The antibody in this study covers a patch on an SseB family protein from Carbonactinospora thermoautotrophica. The surface is formed by helices, a short strand and the loops beside them, and it mixes hydrophobic side chains with acidic residues and exposed backbone. Every structure and every effect on binding described here comes from computation, with nothing measured in the lab.

Target sequence: MSETGPEGLQNSMEAALARLVDGGDHLEFLQALAGSEVLLPQPEGHGEQTVLPIMQEQDGQQFIPAFTSTERLAEAGLADQEVVAVGGAELGAHWPADPLPLTLNPGSEISVAVPPEAMRALPNLLGS

Starting antibody Fv: VH: QVQLQQSGSELVRPGASVKLSCKASGYTFTRYYMHWVKQRPGQGLEWIGTIFPRSGKIYYDEKFKNKATLTVDTSSSTAFMQLSSLTSEDSAVYFCTRTPDGRSLSERLDYWGQGTLVTVSA VL: QAVVTQESALTTSPGETVTLTCRSSTGDVYELLFANWVQEKPDHFFTGLIGDFGERVPGVPARFSGSLIGHKAALTITGAQTEDESVYFCALRHKNILVFGGGTKLTVL

Folding the sequences together gives this model.
């Protein structure tokens, strides 16, 4: 269940992001991610399976995008994009062997890149 | 090209205060935490505290929170540590070192200052 | 209150593989993901070697690698060289606190 946080934050995950980029604790952030849902863009015709989409930076580096709200999707020019909400811990449990980071809110002032090893650790951070 | 240039050695009396500096260059000062570390002769490293220049947020080790005061001047890209009420136990080499902010979640203590020797003598 | 423990000294020979370890008294496996490894060369010259998640600092020779082995963080030097004779410190992050180990003196004979 999402709530609008203070000062224009869209939910508790965005509050955790704001704390992180202001010098907050990395483990606290990863625990919040593990317990939160994020929005994954889905390519057309993905069927019943959730797809981990891959995007590419201008320098050729690849990443898996995720968004903390539909407002962040709209800011990225993806307002009409089909998405699926997935829990952070569930993403981590199925994080692929290929070592791509997850980038939250790519292009945003509150964008964060989560390394593959951190993603894979998320299932173990639930209930800690 | 990244450099952390620390101020020169200090010889001070017990009970006095000293303010050490660490001038950063070659990178965006507000995108990195600054840490301060103490090394006494023949001993390992002790973390004193950390300041994040963009927000001014500060974390101290409990042993140092009544000893050290961390500040920054973002216009000069300089971090400061003031040590107060000096005793002989404060005689040490003090280092500054940086880590990236949380945007990448990939911190590393990659660059260190050259150290500032503080000697407290009666 | 966390205590970080390292071997006090290790000896190796040129060309050999040596592994330094780092353990936290808390037993919290996840703080080992944030282990940093720092090298102290003579005259208090410190440089970073390994950052969070075992990532090598750019410019560090490829013979240095960071990993987890059991419930310890590990720094492995594959094909040690005489210039690797140094003191190596592990630093762990614990709730916004950096905690340094006592350092491992590596001798390369």
């Amino acid at each position: 269940m999402s709530e609008t946080g203070p000062e224009g934050l869209q939910n508790s995950m965005e509050a955790a992001l704001a704390r992180l980029v202001d010098g907050g604790d990395h483990l606290e952030f990863l625990q919040a991610l593990a317990g939160s849902e994020v929005l994954l863009p889905q390519p057309e015709g993905h069927g019943e399976q959730t797809v981990l989409p891959i995007m590419q930076e201008q320098d050729g580096q690849q990443f898996i995008p995720a968004f903390t709200s539909t407002e962040r999707l709209a800011e990225a020019g993806l307002a009409d994009q089909e998405v699926v909400a997935v829990g952070g811990a569930e993403l981590g449990a199925h994080w692929p062997a290929d070592p791509l980071p997850l980038t939250l809110n790519p292009g945003s002032e509150i964008s964060v890149a989560v390394p593959p090893e951190a993603m894979r650790a998320l299932p173990n951070l639930l209930g800690s | 090209q990244v450099q952390l240039q620390q101020s020169g050695s200090e010889l001070v009396r017990p009970g006095a205060s000293v303010k050490l500096s660490c001038k950063a260059s070659g990178y965006t000062f507000t995108r990195y935490y600054m840490h301060w570390v103490k090394q006494r002769p023949g001993q390992g490293l002790e973390w004193i505290g950390t300041i994040f220049p963009r927000s001014g947020k500060i974390y101290y080790d409990e042993k140092f929170k009544n000893k050290a005061t961390l500040t920054v001047d973002t216009s000069s890209s300089t971090a400061f540590m003031q040590l107060s009420s000096l005793t002989s136990e404060d005689s040490a080499v003090y280092f500054c070192t940086r880590t990236p902010d949380g945007r990448s979640l990939s911190e590393r203590l990659d660059y260190w200052g050259q150290g500032t020797l503080v000697t407290v003598s009666a | 209150q966390a205590v970080v423990t390292q071997e006090s000294a290790l000896t190796t020979s040129p060309g050999e593989t040596v592994t330094l370890t780092c353990r936290s008294s808390t037993g919290d496996v996840y703080e080992l993901l944030f282990a940093n490894w720092v090298q102290e060369k003579p005259d208090h010259f410190f440089t970073g070697l390994i950052g969070d998640f075992g990532e090598r600092v750019p410019g560090v020779p490829a013979r240095f690698s960071g990993s987890l082995i059991g419930h310890k963080a590990a720094l492995t030097i594959t094909g040690a060289q005489t210039e690797d004779e140094s003191v190596y410190f592990c630093a762990l992050r614990h709730k916004n606190i950096l905690v340094f180990g006592g350092g491992t003196k590596l001798t390369v004979l």

Antibody residues carry H: for the heavy chain or L: for the light chain, so a plain H26 or L30 is a histidine or leucine of the target. Numbering is sequential along each chain and follows no standard antibody scheme. Each mutant adds one change to the current lead, the best design so far, and is compared with it.

## H:R54F in CDR-H2

Predicted affinity decreases with H:R54F. In the starting design, the arginine forms a salt bridge with D22 and a hydrogen bond to the backbone of V21. A phenylalanine side chain can make neither, and the mutant cannot be placed reliably on the target. A plausible reading is that this acidic edge of the site is a poor setting for a nonpolar ring.

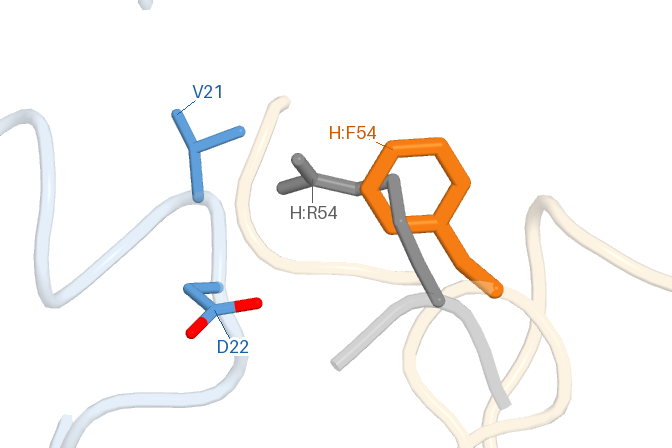
The H:R54F change beside V21 and D22, with the old side chain in gray, the new one in orange and target residues in blue. The close-ups each come from a single predicted structure, whose polar contacts are dashed; the text follows the consensus of the predictions, so the two can differ.

## L:Y30F in CDR-L1

L:Y30F leaves computed binding about where it was. The tyrosine rests against N124 and L125, and phenylalanine keeps these contacts while also reaching L27. Elsewhere, the salt bridge from H:R54 to D22 drops out. The tyrosine hydroxyl appears dispensable, but removing it offers no advantage, so the starting design remains the current lead.

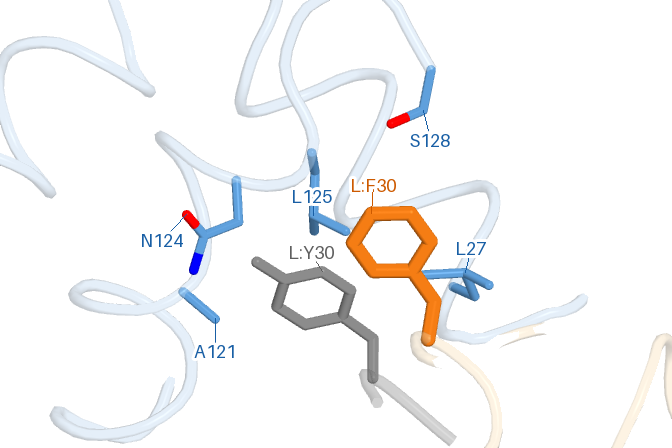
The L:Y30F change with L27, A121, N124, L125 and S128.

## L:Y30R in CDR-L1

At the same position, L:Y30R is disfavored by the calculation. The tyrosine's fit against N124 and L125 gives way to a model with no dependable binding arrangement. Since phenylalanine is tolerated, the likely requirement is a flat, largely nonpolar side chain, which a flexible, charged arginine imitates poorly.

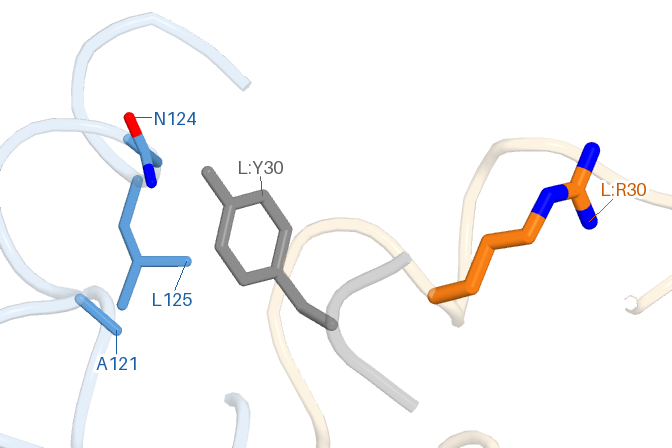
The L:Y30R change near A121, N124 and L125.

## H:R103W in CDR-H3

Computed binding goes down sharply with H:R103W. The arginine lies against V21, donates a hydrogen bond to the backbone of E109, and pairs its own backbone with that of A113. With tryptophan, the position of the antibody becomes uncertain. Backbone pairing is in principle open to either residue, so the trouble probably lies in the side chain: a rigid indole lacks arginine's reach and charge, and may crowd the strand.

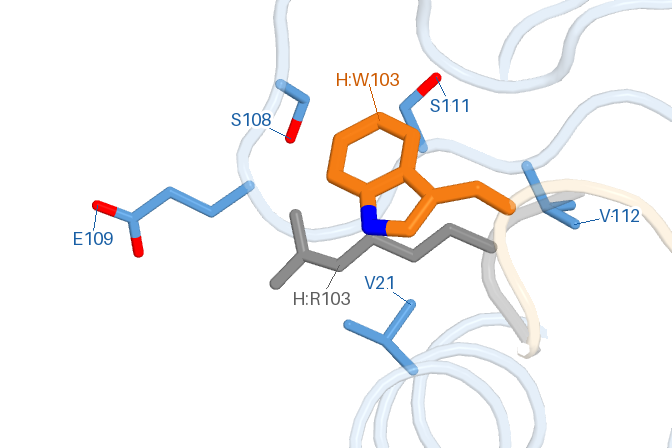
The H:R103W change among V21, S108, E109, S111 and V112.

## H:L105H in CDR-H3

The H:L105H mutant scores far below the current lead. Leucine sits in a mostly hydrophobic pocket lined by L20, H26, F29, L30, V112, V114 and P115, whereas the histidine version yields no trustworthy complex. Burying a polar ring is costly when its nitrogens find no hydrogen-bond partners, and that may be what happens here.

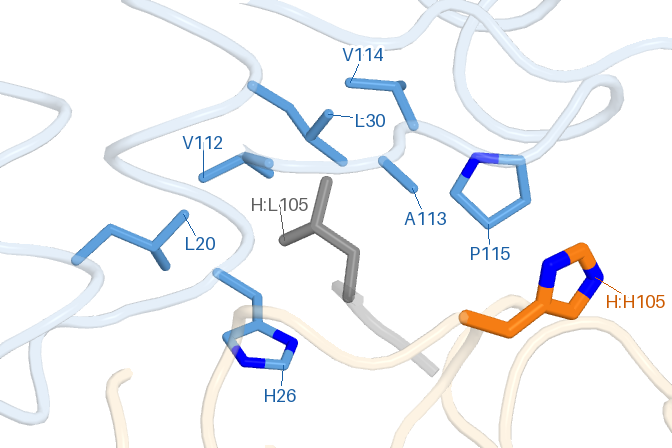
The H:L105H change, laid onto the earlier design's pose, with L20, H26, L30 and V112 through P115.

## H:S104Y in CDR-H3

Predicted affinity increases with H:S104Y. Serine only grazes A113, while tyrosine lies against both A113 and P115. Next door, H:L105 gains a backbone-to-backbone hydrogen bond with A113, although it loses contact with P115. H:R103 also lets go of V21, and the H:R54 salt bridge to D22 disappears.

The gain may come from a less polar side chain that helps the loop settle along the target's strand. It also suggests that the salt bridge is not essential, so its loss may not be the whole explanation for H:R54F. This mutant becomes the current lead.

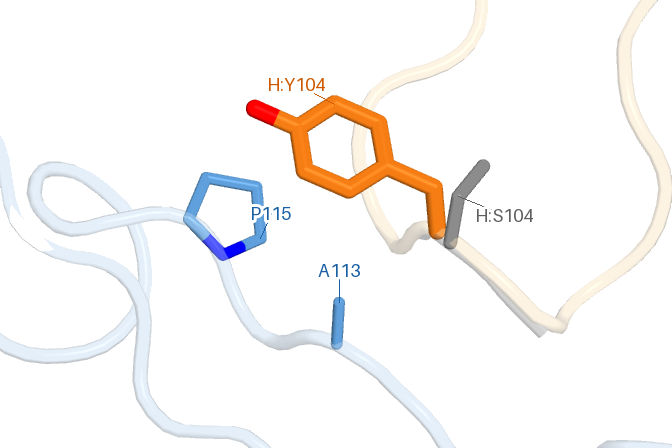
The H:S104Y change next to A113 and P115.

## L:F34W in CDR-L1

L:F34W underperforms the current lead in silico. Phenylalanine nestles against H26, L27 and L30, but with tryptophan the modelling finds no convincing placement. Both residues are aromatic, which points to size or shape as the problem. The larger ring system may not fit against this helix.

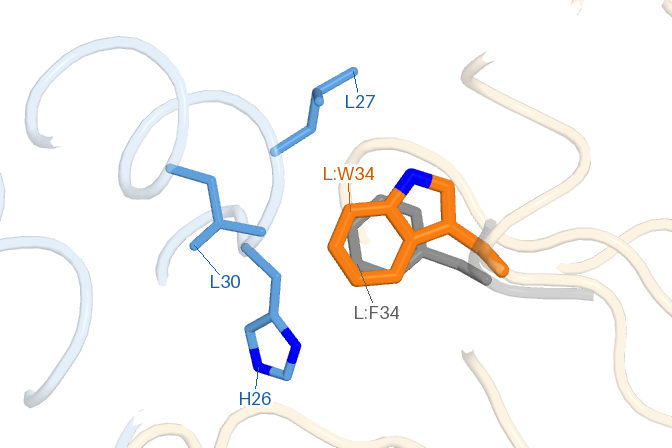
The L:F34W change facing H26, L27 and L30.

## H:G102N in CDR-H3

The calculation favors H:G102N. Glycine, with no side chain, makes only glancing contact with L20, H26 and V112. Asparagine fits against L20 and H26 and forms hydrogen bonds with H26 and with the backbones of L20 and G24. In CDR-H2, H:K57 picks up a salt bridge to D22.

A small amide can both donate and accept hydrogen bonds, so it seems well suited to a gap rimmed by polar backbone groups. The current lead now carries H:S104Y and H:G102N.

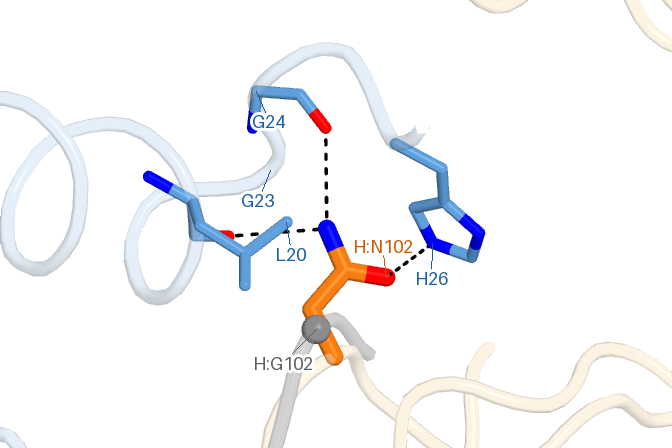
The H:G102N change with L20, G23, G24 and H26.

## H:S106G in CDR-H3

H:S106G scores about level with the current lead. Serine just brushes P115, and glycine has no lasting contact with the target. H:F52 also loses its contact with G23. The serine side chain seems to contribute little in this design, but deleting it gains nothing, so it stays.

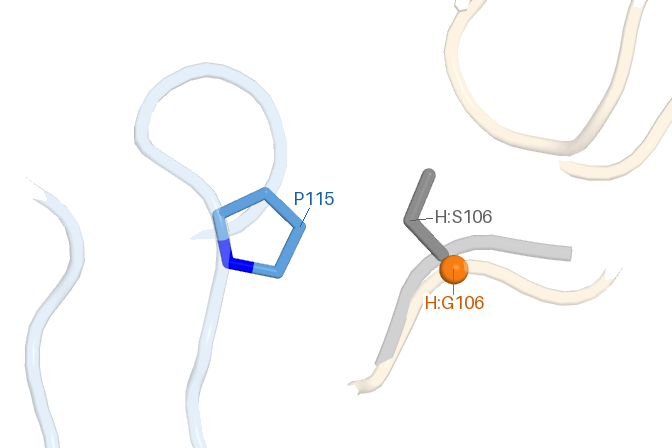
The H:S106G change beside P115.

## H:N102L in CDR-H3

With H:N102L, predicted affinity decreases steeply. Leucine is close to asparagine in size, but its side chain cannot form the hydrogen bonds to L20, G24 and H26, and no reliable complex emerges. Set beside glycine and asparagine, this result suggests that filling the gap helps only when the side chain also satisfies the polar groups around it.

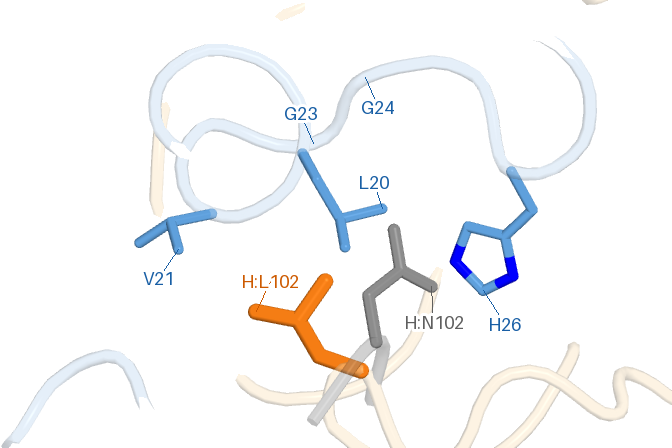
The H:N102L change among L20, V21, G23, G24 and H26.

## H:Y104V in CDR-H3

Computed binding is essentially unchanged by H:Y104V. The tyrosine's contacts with A113 and P115 shrink to a light touch on A113, while H:E107 gains contact with H26 and L:Y30 with S128.

The aromatic ring therefore looks optional. Valine and tyrosine are both more hydrophobic than serine and both suit an extended backbone, which could matter more than covering P115. The new contacts elsewhere may also compensate. The current lead keeps its tyrosine.

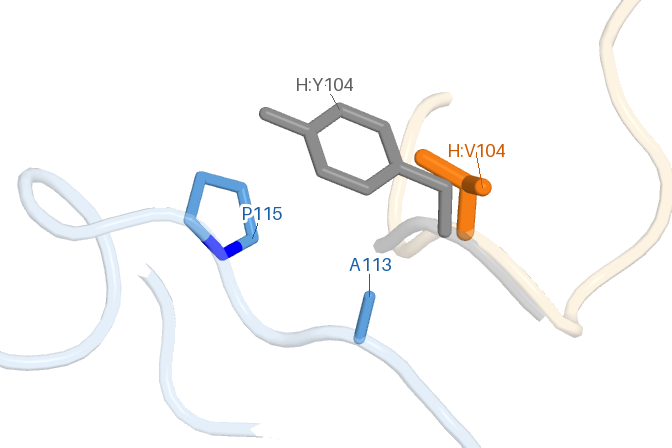
The H:Y104V change next to A113 and P115.

## L:K95R in CDR-L3

The calculation has no real preference between L:K95R and the current lead. Lysine is in marginal contact with D25. Arginine forms a hydrogen bond to D25 through its own backbone, and L:Y30 again reaches S128. The change preserves the positive charge and creates no salt bridge, which may be why it matters so little. It is not carried forward.

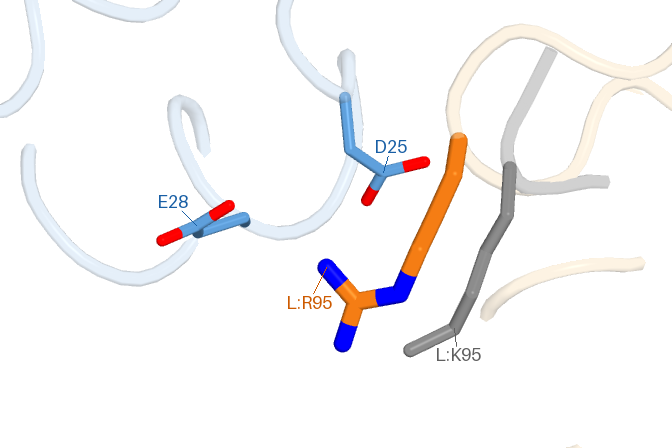
The L:K95R change near D25 and E28.

## H:L105V in CDR-H3

H:L105V outperforms the current lead in silico by a wide margin. Valine retains leucine's contacts with H26, F29, L30 and V114, along with the backbone hydrogen bond to A113, but no longer reaches L20. The H:K57 salt bridge to D22 is lost, as is a hydrogen bond from L:Y30 to the backbone of N124.

The contacts alone do not explain the gain. One possibility is that valine, shorter and branched near the backbone, fits the pocket with less strain and steadies the strand pairing, while staying nonpolar as histidine does not. The change joins H:S104Y and H:G102N in the current lead.

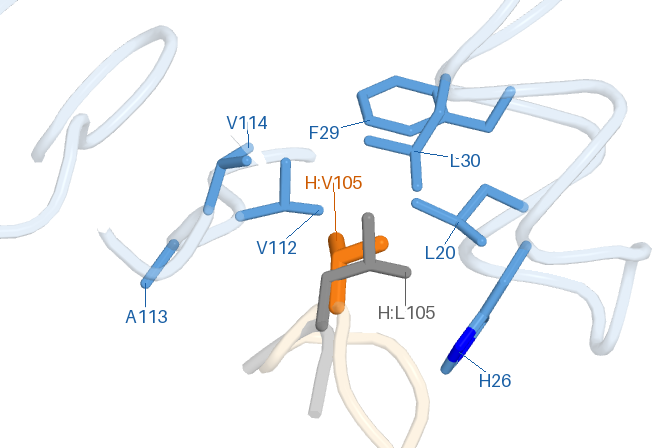
The H:L105V change with L20, H26, F29, L30, V112, A113 and V114.

## H:S106N in CDR-H3

H:S106N is strongly disfavored by the calculation. In the current lead, serine sits against P115, whereas asparagine only skims P115 and H26. H:R103 regains contact with V21. These modest shifts do not account for so large a drop. Glycine was tolerated here in an earlier lead, so the position may have room only for a small residue. Serine is retained.

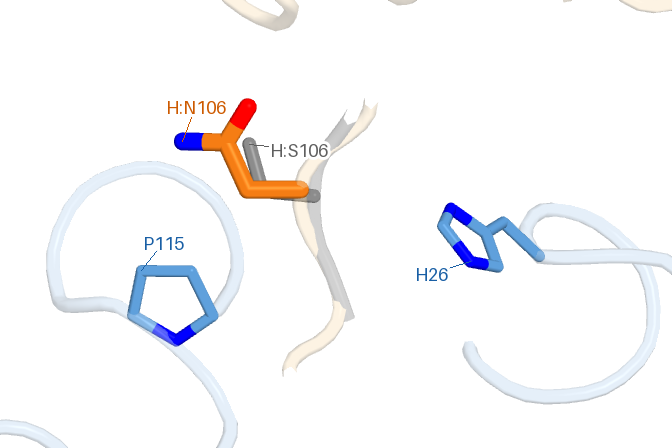
The H:S106N change near H26 and P115.

## H:L109F in CDR-H3

Predicted affinity holds roughly steady with H:L109F. Neither leucine nor phenylalanine makes a persistent contact with the target. The position seems to lie outside the interface and to accept either hydrophobic residue, and the current lead is unchanged.

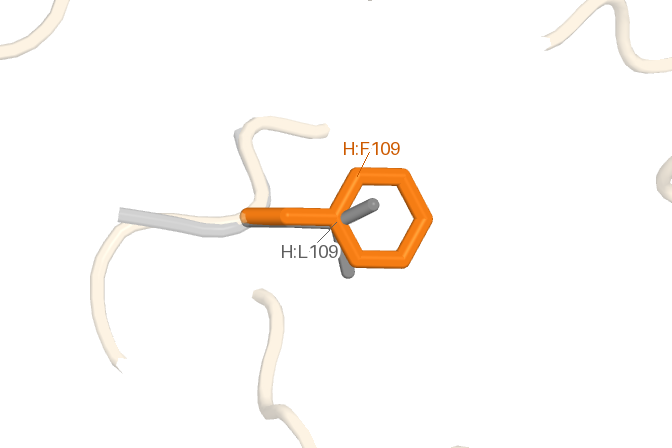
The H:L109F change, with no target residue close enough to be drawn.

## What the target wants

The best design overall combines H:G102N, H:S104Y and H:L105V, all in CDR-H3. Its predicted binding is far better than that of the starting antibody, and its interface is modelled with confidence.

Final antibody Fv: VH: QVQLQQSGSELVRPGASVKLSCKASGYTFTRYYMHWVKQRPGQGLEWIGTIFPRSGKIYYDEKFKNKATLTVDTSSSTAFMQLSSLTSEDSAVYFCTRTPDNRYVSERLDYWGQGTLVTVSA VL: QAVVTQESALTTSPGETVTLTCRSSTGDVYELLFANWVQEKPDHFFTGLIGDFGERVPGVPARFSGSLIGHKAALTITGAQTEDESVYFCALRHKNILVFGGGTKLTVL

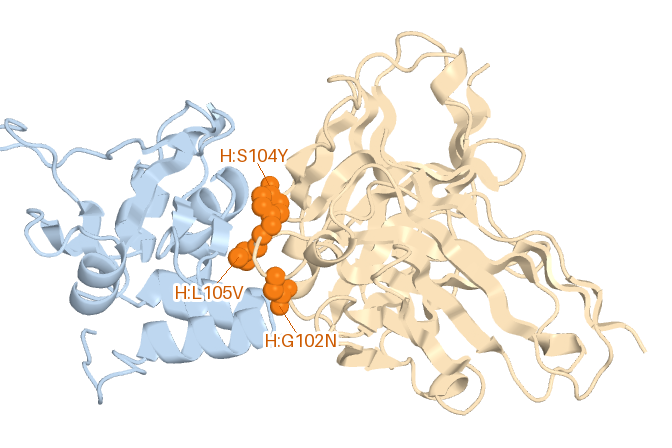
The whole final complex, with the target in pale blue, the antibody in pale orange and the side chains that differ from the start as orange spheres.

The predictions favor a CDR-H3 that pairs with the target's strand, with the backbones of H:R103 and H:V105 both bonded to A113. At H:105 they favor a compact hydrophobic side chain for the pocket formed by H26, F29, L30 and V114. At H:102 they prefer a small amide that can bond to H26 and the backbones of L20 and G24. H:103 does well as arginine, which in the final model forms both a backbone hydrogen bond and a salt bridge with E109. H:104 accepts tyrosine or valine, and H:106 is best kept small.

Around that core, the calculations favor light-chain aromatics against the helices: tyrosine or phenylalanine at L:30 near L27 and L125, and phenylalanine at L:34 against H26, L27 and L30. At the D22 edge, arginine is preferred to phenylalanine at H:54, although salt bridges there come and go.

The changes predicted to hurt are a polar ring in the H:105 pocket, a nonpolar side chain in the H:102 gap, a charged arginine at L:30, and bulkier replacements such as tryptophan at H:103 or L:34 and asparagine at H:106. Across this site, the models favor matching the size and polarity of each small space over simply adding contact.